# Fitting a nanobody to a bacterial DUF3892 domain

The surface covered here belongs to a bacterial DUF3892 domain-containing protein. It combines exposed aromatic side chains on β-strands with a short turn and a proline-containing stretch near the C terminus.

Target sequence: MISRHQIFCINKSQRANPHERILSIGGFNSDGSRWKLSQQEAIKGIESGKWEFYVSNGGTRVDVIIATSIYDNKYIKTVPDGLYPDNLLSLPECPD

Starting nanobody, 112 residues: EVQLVESGGGLVQAGGSLRLSCVASGIGANLDFMAWYRQPPGNERDWVATIFYDLTLYADSVKGRFTVSRDNAKNTLYLQMNSLEPEDTATYYCWDYRKKIWGQGTLVTVSS

Backbone model:
């Protein structure tokens, strides 16, 4: 079965290319422990049907999808909700 | 160094309430990313609640009965426990996710 996971935090690079800004995503398991995945690991999990991710914005879940840049690089983003820009990039930094 | 000290445990009748405190002290103490865990007698430590900035998360077994909060002026994390059941009997610990440290624990005993 596909597991759905809320993303609570991200780590970003200083790169100018917005498609490469996300290095990793993080959240919490049902036992209170942390999880953290690189963007590549997250993409592989979505593509294999293992995981789905979402961000919570004002109590509303916004799905995370895979997109492709003009250079054929895969990246993740939130589905546009018409209210906010990319909800994923607004999340706090994952603590180490 | 950061240190965590829990207090407020004790003996309480089923249906009663208790408020636990976890005081964080030392340079770098920060309450933005904390949790409560509990260890029932003879059992493993179970997650109870997490606070992450403005977000709170609860284990299903305590939702609606327990509330985590903090007072940054006092460097104190709280756990308000209402409608206590004998199954809530445990030693309660606070956990600092950033520093990866535990408090010493405070014992809560809920009698029927």

Numbering runs sequentially along each chain and follows no antibody scheme. The nanobody's CDR2 initially lies against target Phe8, Cys9, Phe28, Pro92 and Pro95. Its CDR1 and CDR3 reach Phe28, Arg34 and Pro95, while framework Trp47 rests on the target's Ser30–Gly32 turn.

All structures here are computer models, and all binding outcomes are predicted from them, not measured. Each candidate is built on and compared with the template, the best design so far. Replacements are always in the nanobody.

## 1. Tyr97Val

Tyr97Val, in CDR3, comes out behind in the prediction. Tyrosine lies against target Phe28 and Arg34 and hydrogen-bonds to the Gly32 backbone. Valine keeps no steady contact, presumably because it is short and has no polar tip.

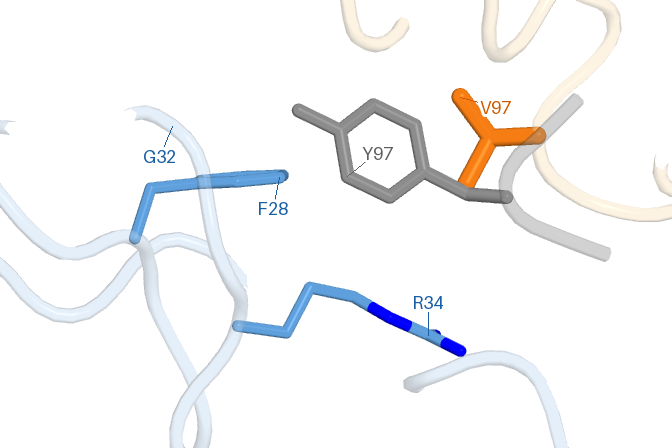
Tyr97Val near target Phe28, Gly32 and Arg34, with the old side chain gray, the new one orange and target residues blue. Only one of the repeated predictions is pictured each time, with dashes for its possible hydrogen bonds; the description keeps to bonds found in a majority of the models.

## 2. Arg98His

With Arg98His, also in CDR3, predicted affinity falls. Both side chains touch target Pro95, so the contacts do not explain the drop.

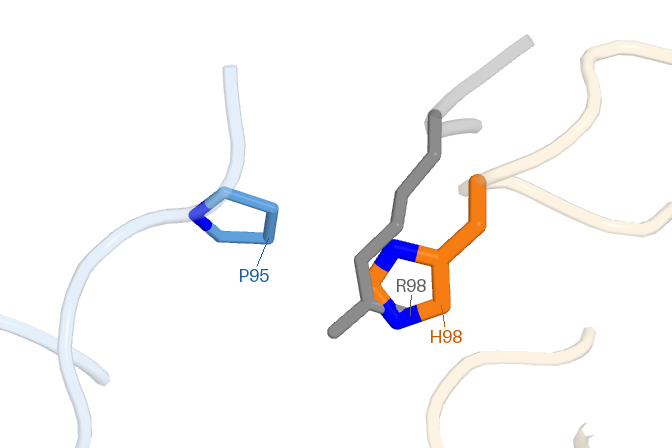
Arg98His beside target Pro95.

## 3. Phe33Tyr, Tyr53Met and Leu57Val

Phe33Tyr in CDR1, with Tyr53Met and Leu57Val in CDR2, is predicted to impair binding severely. In the template, Phe33 meets target Phe28, Arg34 and Pro95, Tyr53 meets Pro92, and Leu57 meets Phe8 and Phe28. The candidate has no reliable pose, and the blame cannot yet be divided.

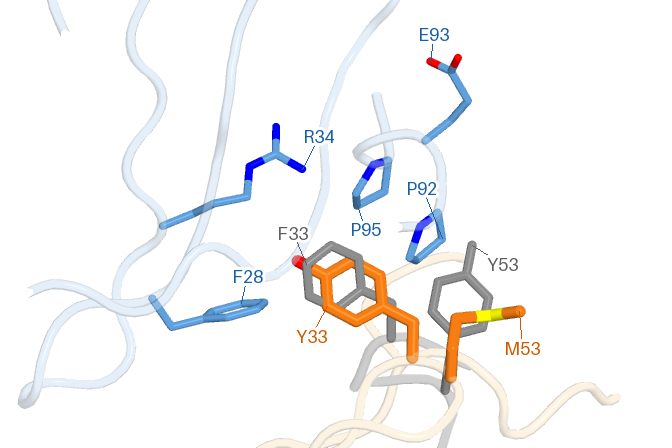
Phe33Tyr and Tyr53Met with target Phe28, Arg34, Pro92, Glu93 and Pro95.

## 4. Phe33Tyr

Phe33Tyr alone is predicted to destabilize the complex greatly, again leaving the pose uncertain. It could therefore account for the previous result. A hydroxyl lengthens the ring, perhaps more than the space among target Phe28, Arg34 and Pro95 allows.

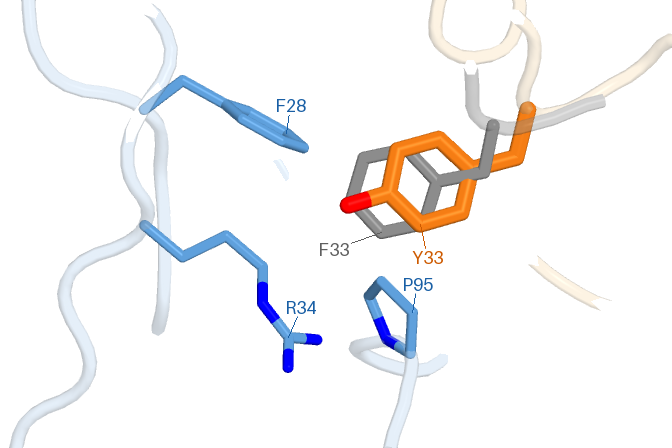
Phe33Tyr among target Phe28, Arg34 and Pro95.

## 5. Tyr53Gly

Tyr53Gly comes out far behind in the prediction, without a dependable binding mode. Glycine removes the ring that rests on target Pro92 and may also loosen CDR2. Aromatic rings generally pair well with proline.

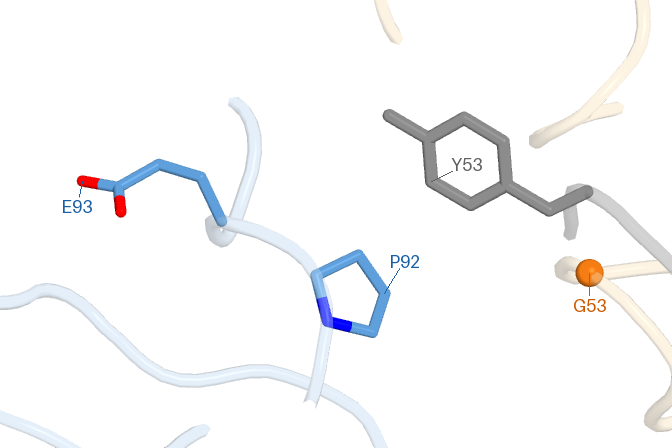
Tyr53Gly near target Pro92 and Glu93.

## 6. Tyr97Arg

Predicted affinity falls sharply with Tyr97Arg, and the model cannot settle on a pose. The aromatic partner of target Phe28 is gone, and a positive charge would likely sit uncomfortably beside target Arg34.

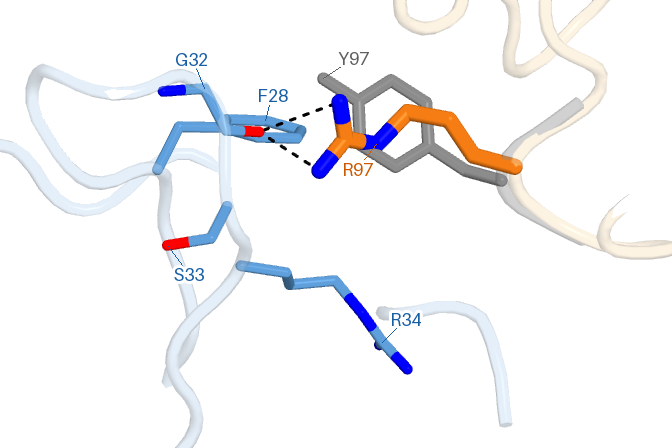
Tyr97Arg with target Phe28, Gly32, Ser33 and Arg34.

## 7. Thr50Asp, Leu57Tyr and Tyr97Trp

Together, Thr50Asp and Leu57Tyr in CDR2 and Tyr97Trp are predicted to impair binding badly. All three original residues touch target Phe28, and no convincing pose remains. A buried charge or crowding by larger rings could be responsible.

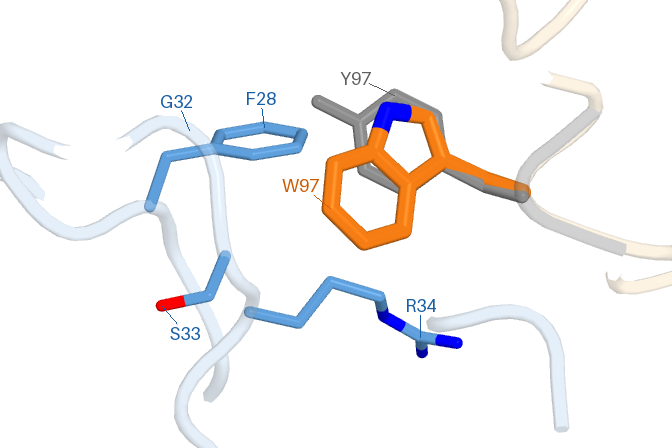
Tyr97Trp, overlaid on the template's pose, with target Phe28, Gly32, Ser33 and Arg34.

## 8. Phe52Ser, Leu55Ile and Tyr97Phe

Phe52Ser and Leu55Ile in CDR2, combined with Tyr97Phe, come out far behind in the prediction, with no trustworthy pose. Serine gives up a ring spanning target Phe8, Cys9, Phe28, Pro92 and Pro95. Isoleucine reshapes a contact with Phe8, and phenylalanine lacks the hydroxyl that presumably bonds to Gly32. Their effects are not separable.

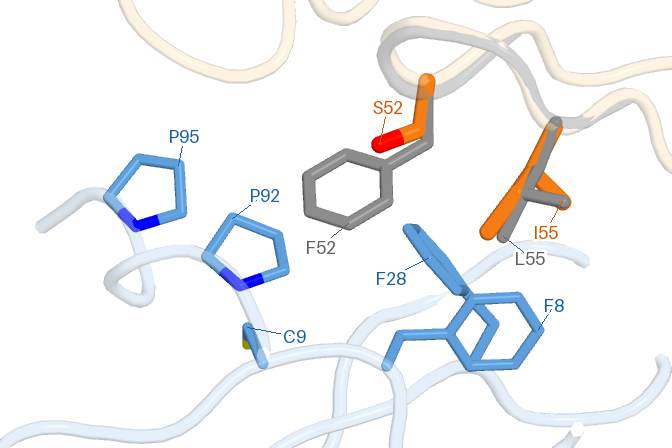
Phe52Ser and Leu55Ile, overlaid on the template's pose, with target Phe8, Cys9, Phe28, Pro92 and Pro95.

## 9. Leu55Met

Leu55Met is predicted to improve binding and enters the template. Methionine keeps leucine's contact with target Phe8 and also reaches Pro92. Its longer, unbranched chain probably follows this nonpolar surface more closely.

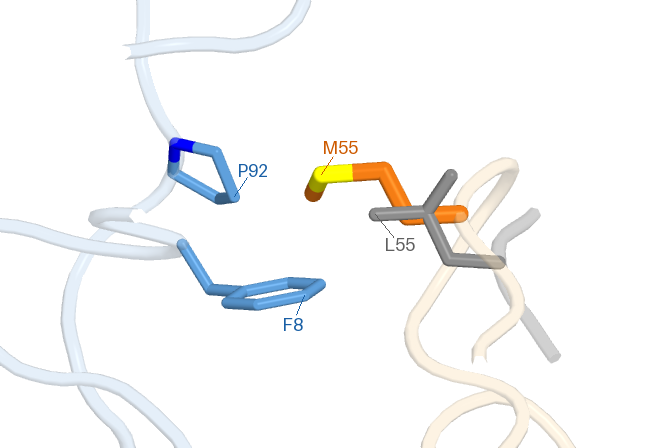
Leu55Met with target Phe8 and Pro92.

## 10. Phe33Thr

Predicted affinity rises with Phe33Thr, which is carried forward. Threonine keeps target Pro95 but gives up Phe28 and Arg34, and nanobody Phe52 leaves Pro92. Meanwhile, nanobody Tyr37 and Tyr53 gain hydrogen bonds to the backbones of target Gly32 and Glu93, respectively. The smaller residue may let the nanobody settle differently.

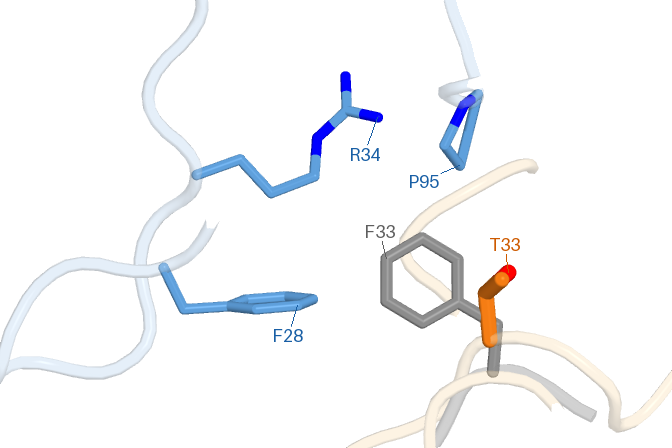
Phe33Thr with target Phe28, Arg34 and Pro95.

## 11. Phe52Glu, Met55Val and Tyr97Phe

The combination of Phe52Glu, Met55Val and Tyr97Phe is predicted to destabilize the complex severely, and its pose is unresolved. Glutamate would bring a charge to the nonpolar patch around target Phe8 and Phe28. Valine shortens the reach toward Pro92, and position 97 loses its hydroxyl. Any of these might contribute.

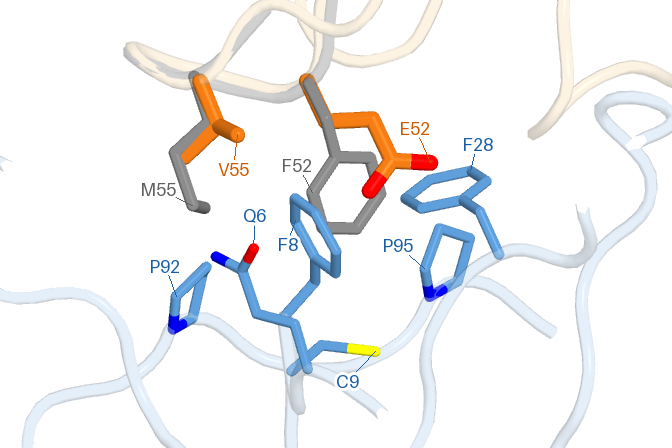
Phe52Glu and Met55Val, overlaid on the template's pose, with target Gln6, Phe8, Cys9, Phe28, Pro92 and Pro95.

## 12. Thr33Phe, Thr50Leu and Phe52Val

Thr33Phe, Thr50Leu and Phe52Val come out ahead in the prediction, and all three join the template. The restored Phe33 touches target Cys9 and Phe28 as well as Pro95. Val52 keeps only Phe8 and Phe28, while Leu50 adds Phe8 to threonine's contact with Phe28.

Nanobody Met55 now meets target Leu91, and Arg98 touches Pro95 and hydrogen-bonds to the Glu93 backbone. The Tyr37 and Tyr53 hydrogen bonds disappear, as does Leu57's contact with Phe28. Shrinking position 52 plausibly makes room for its larger neighbors, but the gain belongs to the set.

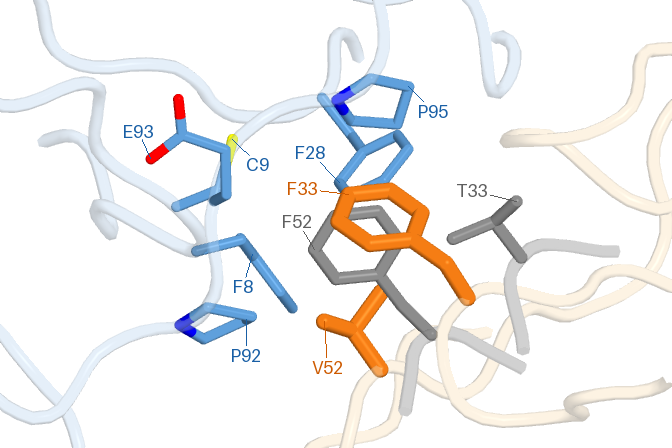
Phe52Val and Thr33Phe with target Phe8, Cys9, Phe28, Pro92, Glu93 and Pro95.

## 13. Phe33Tyr

On this template, Phe33Tyr is predicted to impair binding. Tyrosine keeps target Pro95 and hydrogen-bonds to the Glu93 backbone, but leaves Cys9 and Phe28, while nanobody Arg98 loses its own bond to Glu93. Nanobody Met55 gains Pro92, and Lys100 approaches the like-charged target Arg34. The new hydrogen bond apparently fails to repay these costs.

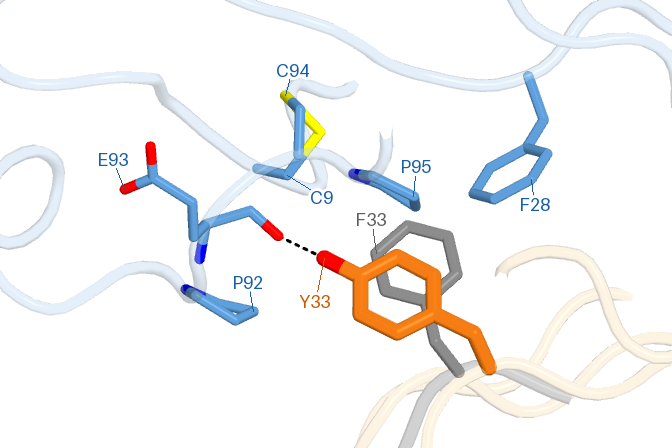
Phe33Tyr with target Cys9, Phe28, Pro92, Glu93, Cys94 and Pro95.

## 14. Tyr53Phe

Tyr53Phe leaves predicted affinity essentially unchanged, so the template keeps tyrosine. Either ring rests on target Pro92, suggesting that the hydroxyl adds little here.

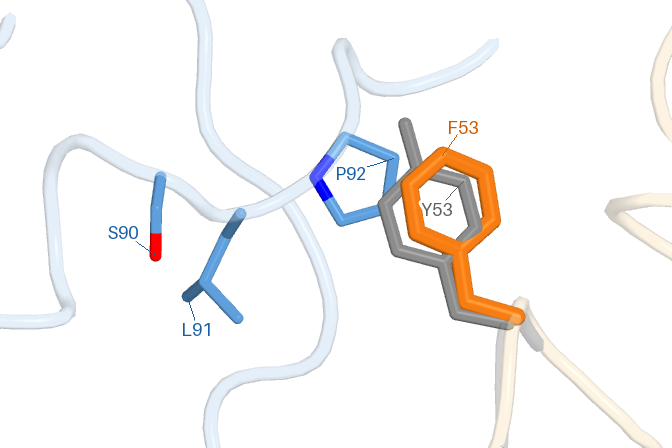
Tyr53Phe beside target Ser90, Leu91 and Pro92.

## 15. Tyr53Phe, Met55Leu and Tyr97Phe

Predicted affinity falls steeply with Tyr53Phe, Met55Leu and Tyr97Phe. Phe53 still meets target Pro92, but Leu55 keeps Phe8 without Leu91. Phe97 retains Phe28 and Arg34 yet loses the hydrogen bond to Gly32. Since Tyr53Phe is neutral alone, suspicion falls on the other two.

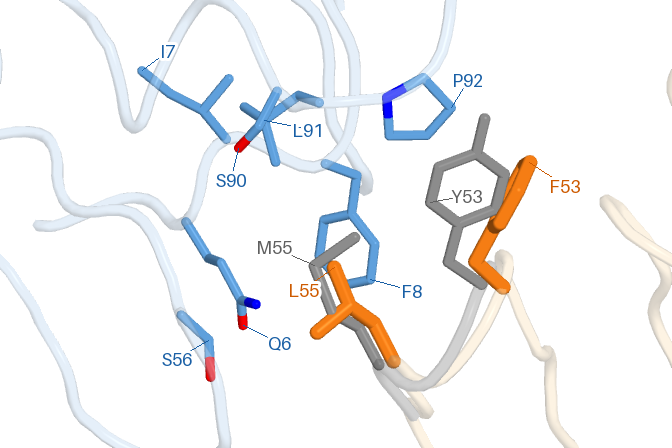
Met55Leu and Tyr53Phe with target Gln6, Ile7, Phe8, Ser56, Ser90, Leu91 and Pro92.

## 16. Met55Leu

By itself, Met55Leu comes out behind in the prediction. Leucine touches target Phe8 but misses Leu91, and nanobody Arg98 loses its bond to Glu93. The drop is smaller than the preceding one, which suggests that removing Tyr97's hydroxyl adds a cost there.

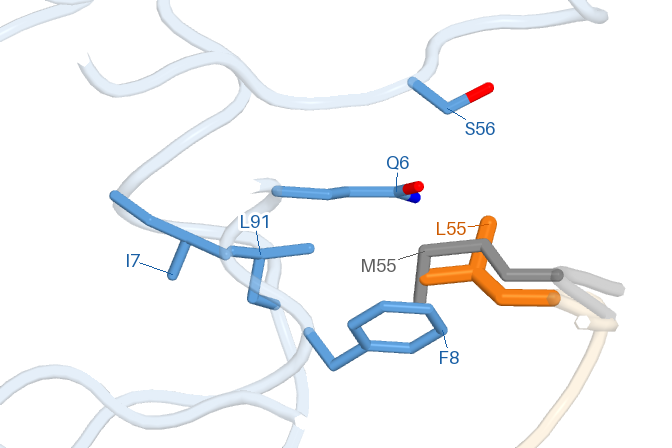
Met55Leu with target Gln6, Ile7, Phe8, Ser56 and Leu91.

## 17. Leu50Ile, Leu57Asn and Tyr97Arg

Leu50Ile, Leu57Asn and Tyr97Arg are predicted to impair binding heavily, yielding no credible pose. The first two alter the shape and polarity of the cover over target Phe8. Arginine, already damaging alone in an earlier template, is the likeliest cause.

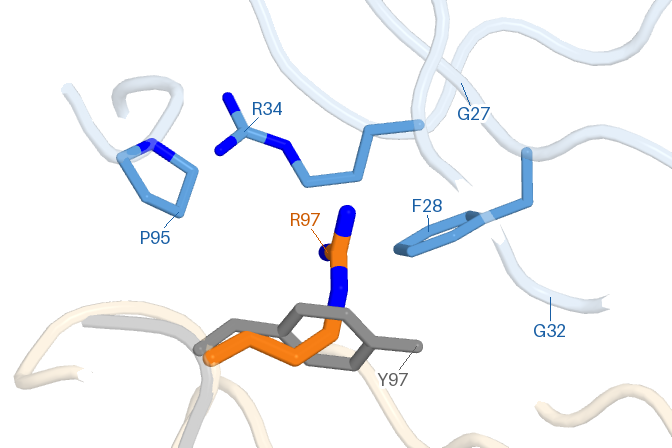
Tyr97Arg, overlaid on the template's pose, with target Gly27, Phe28, Gly32, Arg34 and Pro95.

## 18. Leu50Phe

Leu50Phe is predicted to destabilize the complex markedly, although both side chains touch target Phe8 and Phe28. Nanobody Tyr97 gains Pro95 but loses its bond to Gly32, Trp47 leaves Ser30, and Arg98 leaves Pro95. The ring seems too bulky, displacing neighboring contacts.

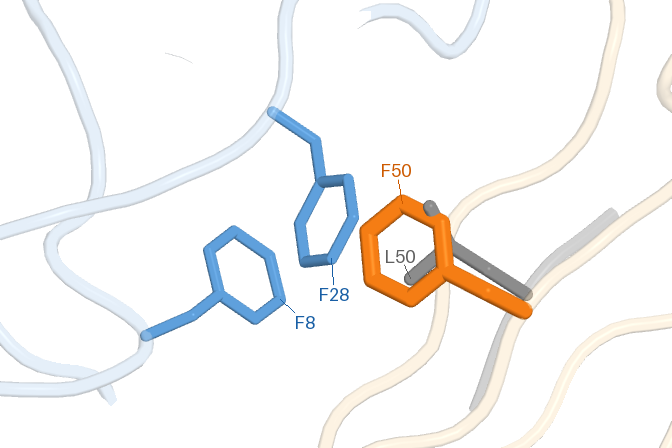
Leu50Phe against target Phe8 and Phe28.

## 19. Phe33Tyr, Val52Met and Met55Tyr

Phe33Tyr, Val52Met and Met55Tyr come out far behind in the prediction, with no well-defined pose. All enlarge side chains facing the patch of target Phe8, Cys9, Phe28 and Leu91, so crowding is plausible. Only Phe33Tyr has been shown to be unfavorable alone.

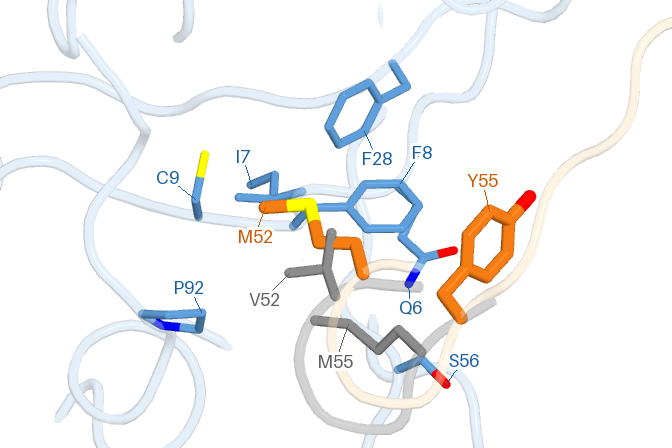
Met55Tyr and Val52Met with target Gln6, Ile7, Phe8, Cys9, Phe28, Ser56 and Pro92.

## What this target wants from a binder

The best design is candidate 12, which differs from the start by Thr50Leu, Phe52Val and Leu55Met. It comes out far ahead of the start in the prediction, with a confidently modeled interface.

Final sequence: EVQLVESGGGLVQAGGSLRLSCVASGIGANLDFMAWYRQPPGNERDWVALIVYDMTLYADSVKGRFTVSRDNAKNTLYLQMNSLEPEDTATYYCWDYRKKIWGQGTLVTVSS

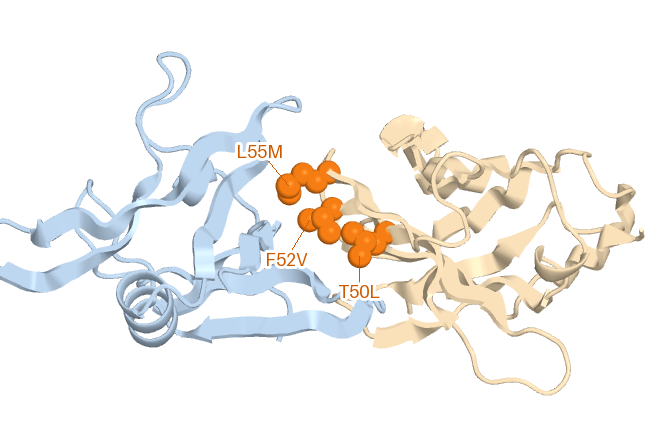
The final complex, with the target pale blue, the nanobody pale orange and side chains that differ from the start as orange spheres.

The predictions favor a closely fitted nonpolar cover over target Phe8 and Phe28. Nanobody Leu50, Val52 and Leu57 supply it alongside Phe33, and methionine at 55 extends it toward target Leu91. Size seems to be shared between neighbors, since threonine is favored at 33 with Phe52, whereas phenylalanine there suits Leu50 and Val52.

Around this core, the models favor an aromatic ring at 53 for target Pro92, and tyrosine at 97 to meet Phe28 and Arg34 while bonding to the Gly32 backbone. Arginine at 98 reaches target Pro95 and the Glu93 backbone. Nanobody Trp47 covers the turn and Lys100 bonds to the target's Asp96 backbone, though neither is varied.

The predictions argue against tyrosine at 33, phenylalanine at 50, glycine at 53, leucine at 55, valine or arginine at 97, and histidine at 98. Charged or small polar replacements at 50 and 52 also look unfavorable, although they appear only in combinations.